# Side-chain swaps in a nanobody against a fish fibrinogen C-terminal domain

The starting design was a 119-residue nanobody (VHH) modelled against a fibrinogen C-terminal domain-containing protein from a ray-finned fish. All structures here were computed, and every statement about binding is a prediction from a modelled interface rather than a measurement.

Target sequence: MYTVKVLSKLRFPFPTDCSQELLNGALESGEVDIYPQGKEGRSVRVYCDMETDGGGWTVFQRRMNGRTDFYRTWTEYSAGFGNLSEEFWLGNDVLYNLTSVGPMSLRVDMRYGNKTVYAHYANFSIDSKERHYTLTVSGYTGNAGDSMRYHNSRPFSSWDKNPDPLGIHCARSYMGGWWYKNCYKTNLNGIYGANHDNQGIVWIDWKGKDVSIPFTEMKVRPSRFSPATHG

Starting nanobody: QVQLQESGGGLVQAGGSLRLSCAASGYTSRIEFMAWYRQAPGKEREFVAAINHFGITYYADSVKGRFTISRDNAKNTVYLQMNSLKPEDTAVYYCAAAEEFDDDGEIYWGQGTQVTVSS

Structure prediction before any mutation:
């Protein structure tokens, strides 16, 4: 927490994301207040990952222990839920604000036992609530395999709101809130620990449809971020 | 390729019942869902009912409480029990299916079966 005088000395007194907080000198991962809509907007408490790939990542999803229910309503997915210290969804409204101000990259970190993989997408955004938070994702690199490409251009749905024009209700079938398309190649908001019935936390190109992944993090950072130029 | 064969259509008086069937063949992976759509003359094709491979069902509001969808997992066959039929249910009824984890997300359609409800 900073006083008014300390804030006036920062490069970014109202950091819009974790990359600006990193540039302010915050070198440790943890909870931080950011201003996705600038100084005129409300602050939002987020978790910053300052360690992975040079840091500056704003984390919007984590799965690690199964203590948070992800079978949530549209309103809950819009506003966010869970605990930043454990499992959470940051909220589609905040994620829209983060990805609408400039080009953003997506990183997905996943762990199973001693094995860690990632997927990185050079281009990531979601549309406004009125357009159902529709996903744009492209530019894959990484070693997890590209399970998000299938979901490009899909609206978000939850068990109580299904914008799918064909009426297929994947959220009720696969127990999460997600950018479903009859129905998924990845299902990171699925049921923790569900190792069959395809309802788990799934990344098909890595562990197939019947192995639920026990740790995931989804995070965003500006596409033009350069970790080599920061102290 | 997935092929769908509908049966059970016909002519019935208002208040009557019909049972439609649709059998899937030619699939290479599990059928993710099976569904019924219908198209009345001069109208767009509309969703009627769907069932996924777990047995979870959902229905259009216009048929809820009157129609029941079910499936025989061993035969990959879906059924639509249509009760309390009304003249506005008159349409060609199409079976649809999708395989799970299909790279293109393709939906397969049957040729349709006519249902006519007379007053």
């Amino acid at each position: 927490m900073y006083t008014v005088k300390v804030l006036s000395k920062l490069r970014f007194p109202f950091p819009t994301d974790c990359s600006q907080e990193l540039l302010n000198g915050a070198l440790e991962s943890g909870e931080v207040d950011i201003y996705p809509q600038g100084k005129e907007g409300r602050s939002v408490r987020v978790y910053c990952d300052m360690e992975t790939d040079g840091g500056g990542w704003t984390v919007f999803q984590r799965r690690m222990n199964g203590r948070t229910d992800f079978y949530r309503t549209w309103t809950e997915y819009s506003a966010g839920f869970g605990n930043l210290s454990e499992e959470f969804w940051l909220g589609n409204d905040v994620l829209y604000n983060l990805t609408s101000v400039g080009p953003m990259s997506l990183r997905v970190d996943m762990r199973y036992g001693n094995k860690t993989v990632y997927a990185h997408y050079a281009n990531f955004s979601i549309d406004s609530k009125e357009r159902h938070y529709t996903l744009t994702v492209s530019g894959y690199t990484g070693n997890a395999g590209d399970s998000m490409r299938y979901h490009n251009s899909r609206p978000f749905s939850s068990w109580d709101k299904n914008p799918d024009p064909l009426g297929i209700h994947c959220a009720r079938s696969y127990m999460g809130g997600w950018w479903y398309k009859n129905c998924y190649k990845t299902n990171l908001n699925g049921i923790y620990g569900a190792n069959h019935d395809n309802q788990g936390i799934v990344w098909i190109d890595w562990k197939g449809k019947d192995v639920s992944i026990p740790f995931t993090e989804m995070k965003v950072r500006p596409s033009r971020f350069s970790p080599a130029t920061h102290g | 390729q997935v092929q769908l064969q509908e049966s059970g259509g016909g002519l019935v008086q208002a208040g009557g019942s019909l049972r439609l069937s649709c059998a899937a063949s030619g699939y290479t992976s599990r059928i993710e869902f099976m569904a019924w759509y219908r198209q009345a003359p001069g109208k767009e094709r509309e969703f009627v009912a769907a069932i996924n491979h777990f047995g979870i069902t959902y229905y259009a509001d216009s048929v809820k409480g009157r129609f029941t969808i079910s499936r025989d997992n061993a035969k990959n066959t879906v059924y639509l029990q249509m009760n309390s039929l009304k003249p506005e249910d008159t349409a060609v009824y199409y079976c649809a299916a999708a395989e799970e984890f299909d790279d293109d997300g393709e939906i397969y359609w049957g040729q349709g079966t006519q249902v006519t409800v007379s007053s």

Residues are numbered sequentially along each chain, without an antibody numbering scheme.

The nanobody sat on a surface made mostly of loops. In CDR1, Arg30 hydrogen-bonded to target Asn198, Glu32 hydrogen-bonded to target Tyr174, and Phe33 rested on target Ile168. In CDR2, Asn52 hydrogen-bonded to target Ser173, Phe54 lay against target Asp197 and Gln199, and Tyr58 met target Ile168 and His169. In CDR3, Phe101 lay near target Ile204 and Lys209, Asp103 formed a salt bridge with target Lys185, and Ile107 leaned on target Leu166.

## Step 1: Glu32 to Met and Glu100 to Trp

Swapping glutamate 32 to methionine and glutamate 100 to tryptophan left predicted binding about the same. The pose shifted, and Met32 lay against target Tyr150, whereas the glutamate had engaged target Tyr174 and Cys183. Position 100 only grazed the target with either side chain.

In the new pose, binder Asn52 hydrogen-bonded to the backbone of target Asn182, and binder Phe54 reached target Tyr150 and Lys185. These gains may have offset the loss at Tyr174. The starting design remained the current lead.

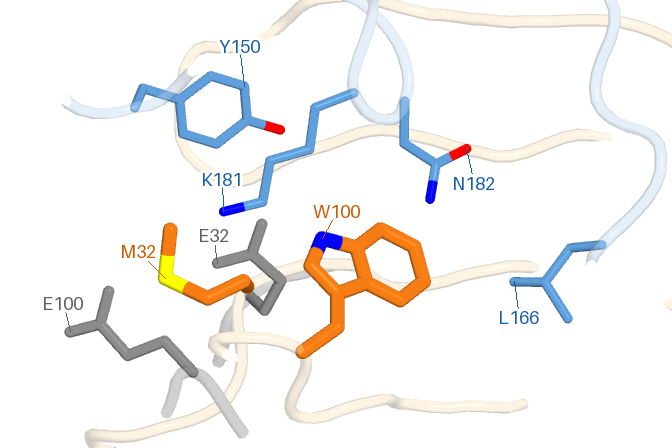
Glu32 to Met and Glu100 to Trp near target Tyr150, Leu166, Lys181 and Asn182, with the old binder laid onto the new pose, old side chains gray, new ones orange and target residues blue. Dashes in these pictures mark polar contacts in a single prediction; some don't hold up in repeat predictions, and the text doesn't count them.

## Step 2: Glu32 to Arg

The predicted effect of glutamate 32 to arginine was negative. The glutamate had hydrogen-bonded to target Tyr174 and packed against it and Cys183. The variant could not be placed reliably, so its contacts were unknown. Arginine is longer and positively charged, and it probably could not replace a hydrogen-bond acceptor there.

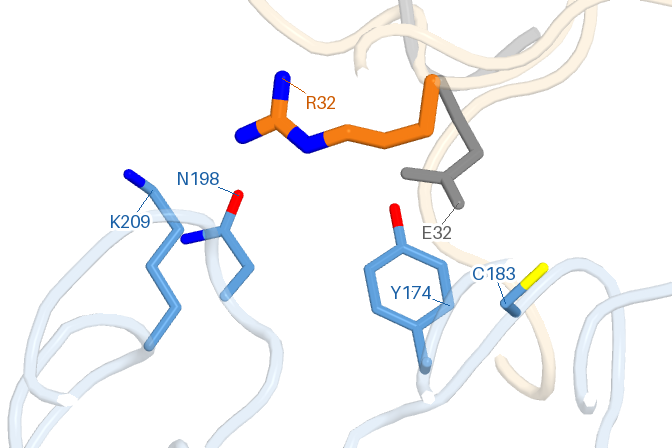
Glu32 to Arg, overlaid on the earlier pose, with target Tyr174, Cys183, Asn198 and Lys209.

## Step 3: Glu32 to Ser

Changing glutamate 32 to serine made the nanobody less likely to bind, by the model. No dependable pose emerged. Serine can form hydrogen bonds, but it may have been too short to reach target Tyr174 as the glutamate had.

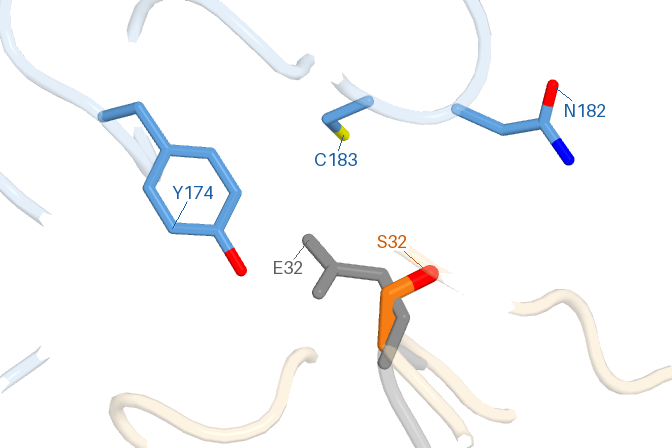
Glu32 to Ser, overlaid on the earlier pose, with target Tyr174, Asn182 and Cys183.

## Step 4: Glu32 to Lys

Glutamate 32 to lysine had a negative predicted effect, and the model did not settle on a binding mode. Lysine kept a long aliphatic stem but ended in a positive amine, which suggested that reach alone could not replace the carboxylate's interaction with target Tyr174.

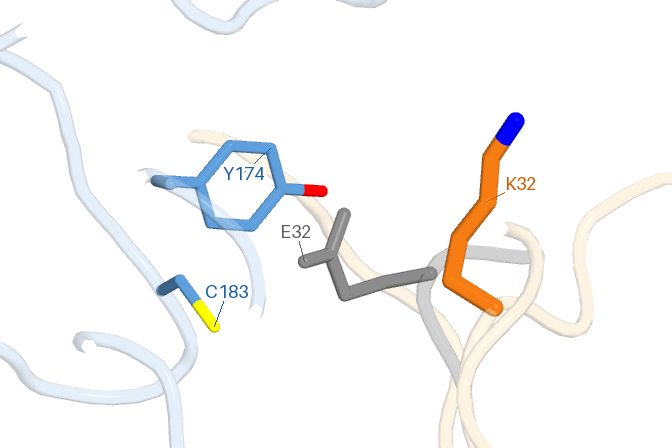
Glu32 to Lys, shown with target Tyr174 and Cys183.

## Step 5: Glu32 to Val

With glutamate 32 swapped to valine, the model rated binding less likely. The placement was again uncertain. Valine is short and branched, with no polar group to offer target Tyr174. Together, the single swaps at this position suggested that the starting pose depended on the glutamate.

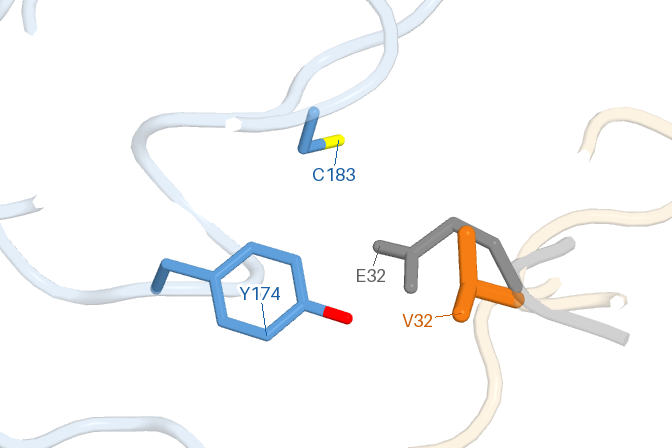
Glu32 to Val, overlaid on the earlier pose, with target Tyr174 and Cys183.

## Step 6: Ile56 to Tyr and Asp104 to Trp

For isoleucine 56 to tyrosine together with aspartate 104 to tryptophan, the predicted effect was negative. Both original residues sat at the rim, Ile56 brushing target Arg172 and Asp104 brushing target Lys181. Large aromatic rings may have crowded these edges, but the variant had no trustworthy pose, and neither swap could be singled out.

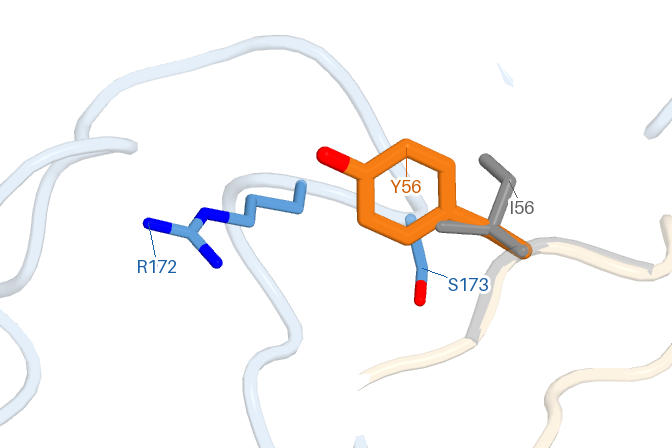
Ile56 to Tyr, overlaid on the earlier pose, with target Arg172 and Ser173.

## Step 7: Ile56 to Tyr and Phe101 to Trp

Pairing isoleucine 56 to tyrosine with phenylalanine 101 to tryptophan lowered the modelled likelihood of binding. In the current lead, Phe101 nestled among target Tyr184, Asn198, Ile204 and Lys209, and its backbone hydrogen-bonded to target Lys185. The variant's contacts could not be established. Tryptophan may have been too large for that space, although Tyr56, shared with the previous step, could equally have been responsible.

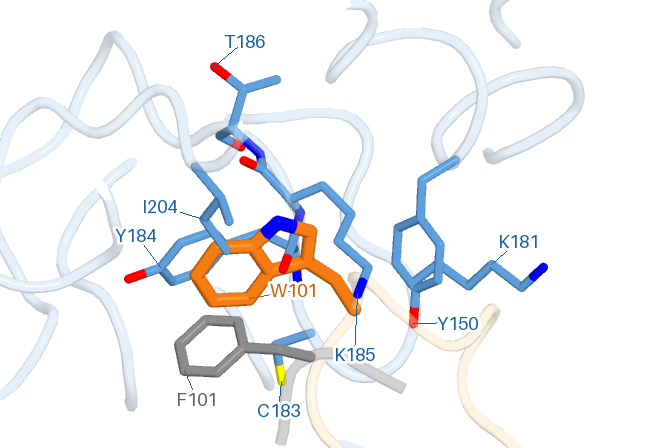
Phe101 to Trp, overlaid on the earlier pose, with target residues including Tyr150, Tyr184, Lys185 and Ile204.

## Step 8: Phe33 to Leu and Phe101 to Asp

Phenylalanine 33 to leucine and phenylalanine 101 to aspartate were jointly negative in the prediction. The swaps removed one ring from target Ile168 and another from the patch around target Ile204, and no reliable pose remained. Lost nonpolar packing was a plausible cause, though the share due to each swap was unknown.

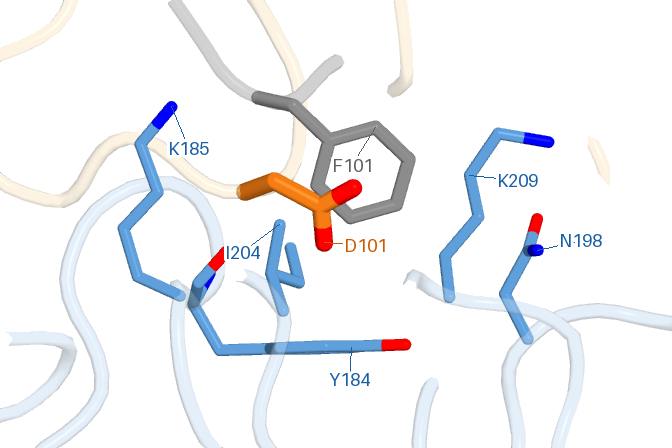
Phe101 to Asp, overlaid on the earlier pose, with target Tyr184, Lys185, Asn198, Ile204 and Lys209.

## Step 9: Tyr58 to Arg and Ala98 to Leu

The variant carrying tyrosine 58 to arginine and alanine 98 to leucine was less likely to bind, by the model. Tyr58 had covered target Ile168 and His169 and hydrogen-bonded to the His169 backbone, while Ala98 had only skimmed target Asn182. Losing the ring or adding bulk at 98 could have disturbed the fit, but the pose was too uncertain to tell. The starting design was still the current lead.

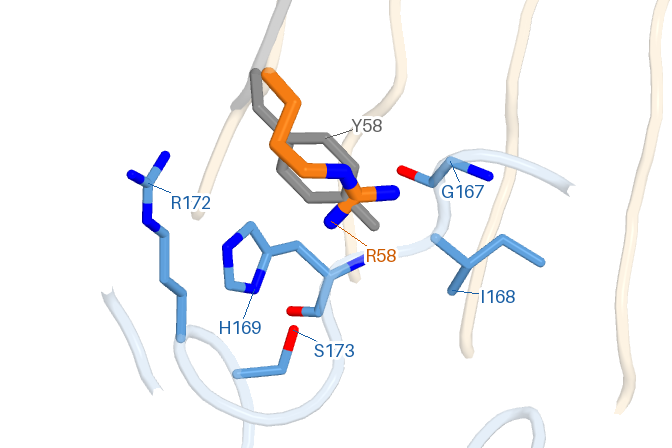
Tyr58 to Arg, overlaid on the earlier pose, with target Gly167, Ile168, His169, Arg172 and Ser173.

## Step 10: Asn52 to Phe

The predicted effect of asparagine 52 to phenylalanine was positive and large. The asparagine in CDR2 had offered a hydrogen bond to target Ser173. The phenyl ring gave that up and spread across target Ile168, Ser173, Tyr174 and Cys183. This largely nonpolar patch probably suited a broad hydrophobic side chain better than a small amide.

Elsewhere, binder Glu32 and Glu100 gained salt bridges to target Lys209, and the backbone of binder Asp104 hydrogen-bonded to target Lys181. The Phe52 variant became the current lead.

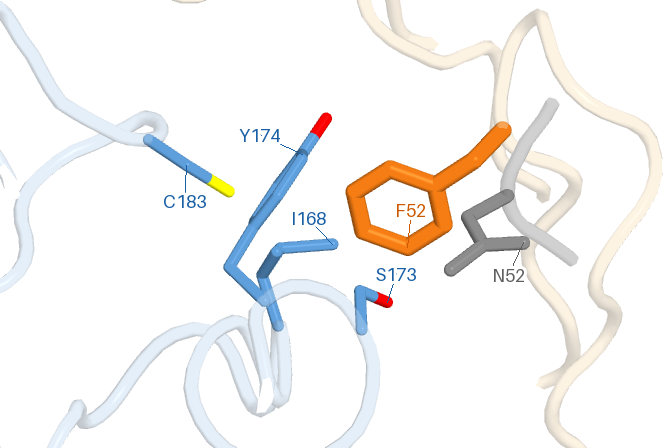
Asn52 to Phe, shown with target Ile168, Ser173, Tyr174 and Cys183.

## Step 11: Ile56 to Ser and Tyr58 to Asn

Changing isoleucine 56 to serine and tyrosine 58 to asparagine made binding more likely, by the model. In the current lead, Ile56 had scarcely reached target Gln199, whereas Ser56 hydrogen-bonded to target Ser173. Tyr58 had by then come to rest on target Arg172, with hydrogen bonds to its backbone and to Ser173. Asn58 instead lay against target His169 and hydrogen-bonded to its backbone.

Small polar side chains seemed to suit this edge of the site, although neither swap was tested alone. Both joined Phe52 in the current lead.

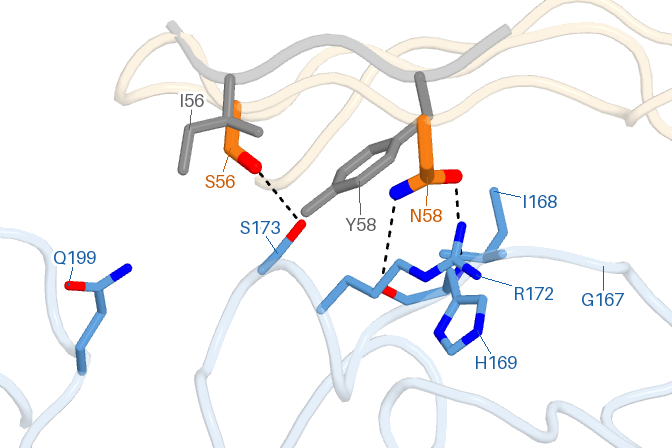
Tyr58 to Asn and Ile56 to Ser, shown with target residues including His169, Arg172, Ser173 and Gln199.

## Step 12: Phe101 to Tyr

Phenylalanine 101 to tyrosine was roughly neutral in the prediction. Phe101 had touched target Ile204 and Lys209 and made a backbone hydrogen bond to target Lys185. Tyr101 kept only the packing against Lys209, which suggested that the other contacts mattered little in this design. The current lead retained phenylalanine.

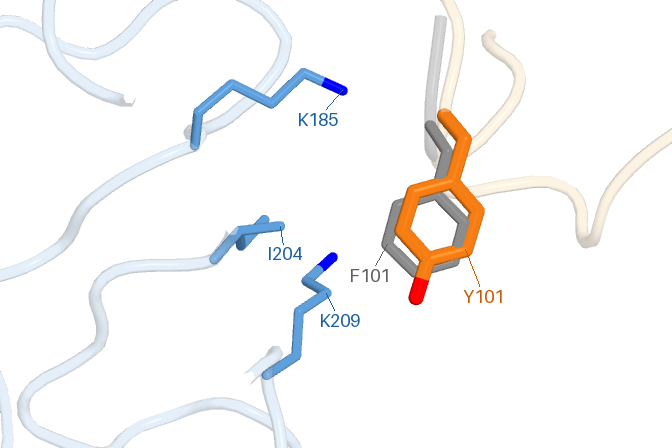
Phe101 to Tyr, shown with target Lys185, Ile204 and Lys209.

## Step 13: Asn58 to His and Asp102 to Leu

Asparagine 58 to histidine, combined with aspartate 102 to leucine, had a negative predicted effect. Position 58 left target His169 to lie against target Arg172 and hydrogen-bond to Ser173. Position 102 stayed in glancing contact with target Tyr150 and Lys185. These contacts did not clearly explain the decline, though removing a negative charge near Lys185 may have contributed. Neither swap was kept.

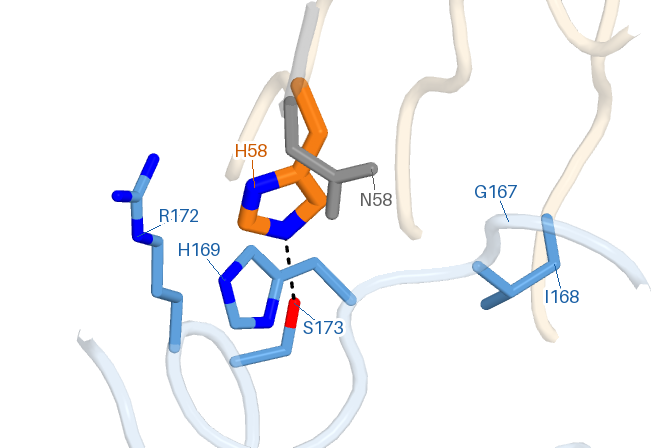
Asn58 to His, shown with target Gly167, Ile168, His169, Arg172 and Ser173.

## Step 14: Glu32 to Ala

After swapping glutamate 32 to alanine, the model rated binding about as likely as before. Alanine hardly reached target Tyr174 and gave up both the hydrogen bond to it and the salt bridge to target Lys209. Binder Glu100 also lost its hold on Lys209, and binder Arg30 came close to that like charge. In return, Glu100 hydrogen-bonded to target Asn198 and binder Phe101 met target Tyr184.

Single swaps of Glu32 had all been unfavorable in the starting design. The revised CDR2 may have made the glutamate dispensable, but alanine was never tested in the earlier background. The current lead kept Glu32.

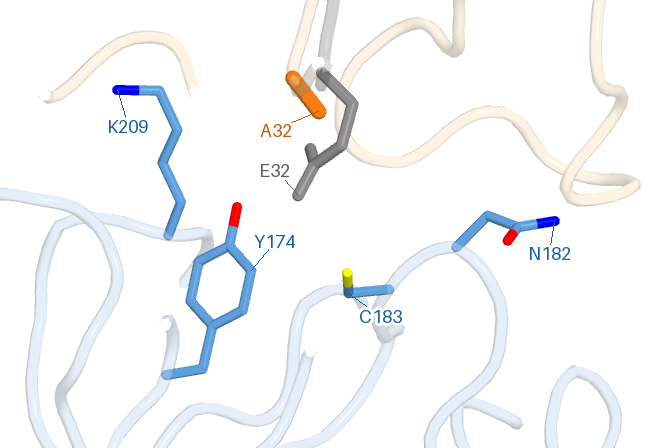
Glu32 to Ala, shown with target Tyr174, Asn182, Cys183 and Lys209.

## Step 15: Ile107 to Thr

For isoleucine 107 to threonine, the predicted effect was positive. In the current lead, this CDR3 isoleucine had pressed its nonpolar side chain against target Asn182. Threonine, also branched but carrying a hydroxyl, hydrogen-bonded to that residue and was probably a better match for its polarity. Binder Ala98 also settled against Asn182, while the backbone of binder Phe101 lost its hydrogen bond to target Lys185. The swap was carried forward.

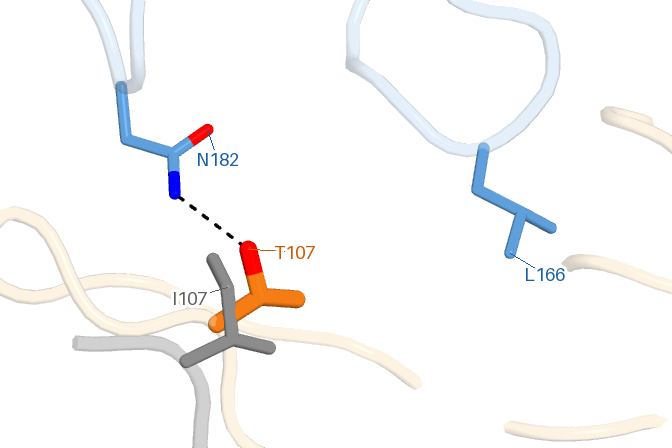
Ile107 to Thr, shown with target Leu166 and Asn182.

## The design with Phe52, Ser56, Asn58 and Thr107

The best design overall combined asparagine 52 to phenylalanine, isoleucine 56 to serine, tyrosine 58 to asparagine and isoleucine 107 to threonine. By the model, it was far more likely to bind than the starting design, and its interface was predicted with confidence.

Final nanobody: QVQLQESGGGLVQAGGSLRLSCAASGYTSRIEFMAWYRQAPGKEREFVAAIFHFGSTNYADSVKGRFTISRDNAKNTVYLQMNSLKPEDTAVYYCAAAEEFDDDGETYWGQGTQVTVSS

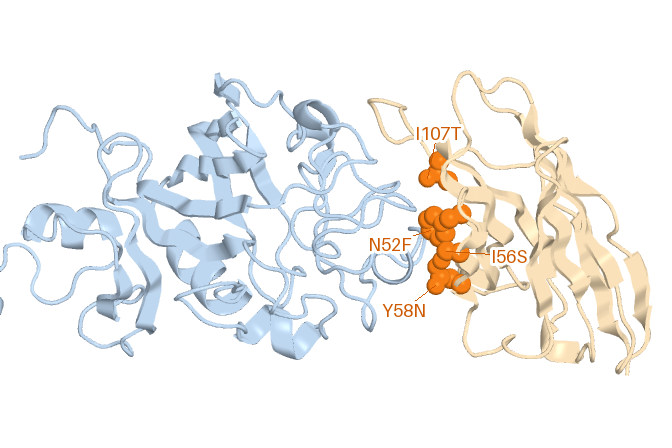
The whole final complex, with the target pale blue, the binder pale orange and the side chains that differ from the start as orange spheres.

## What this target wants from a binder

Above all, the predictions favored a hydrophobic ring at binder position 52, covering target Ile168, Ser173, Tyr174 and Cys183. In the final model, binder Phe33, Phe47 and Ala50 also gathered around Ile168, binder Phe54 lay on Ser173 and Tyr174, and framework Tyr37 and Arg45 covered target Leu166.

Around that core, the predictions favored small polar side chains: threonine at 107 facing target Asn182, and serine at 56 paired with asparagine at 58. Both of the latter hydrogen-bonded to target Ser173 in the final model, where Asn58 had moved from target His169 to Arg172.

Acidic binder residues met the target's lysines, with Glu32 and Glu100 at Lys209 and Asp103 at Lys185. Glutamate was the safest choice at 32, although alanine was tolerated later, as was methionine alongside Trp100 in a shifted pose. Position 101 accepted phenylalanine or tyrosine against Lys209.

The predictions argued against arginine, lysine, serine or valine at 32, at least in the starting background. They also disfavored Tyr56 with Trp104 or Trp101, Leu33 with Asp101, Arg58 with Leu98, and His58 with Leu102. Those cautions apply to the pairs, since their members were never tested separately.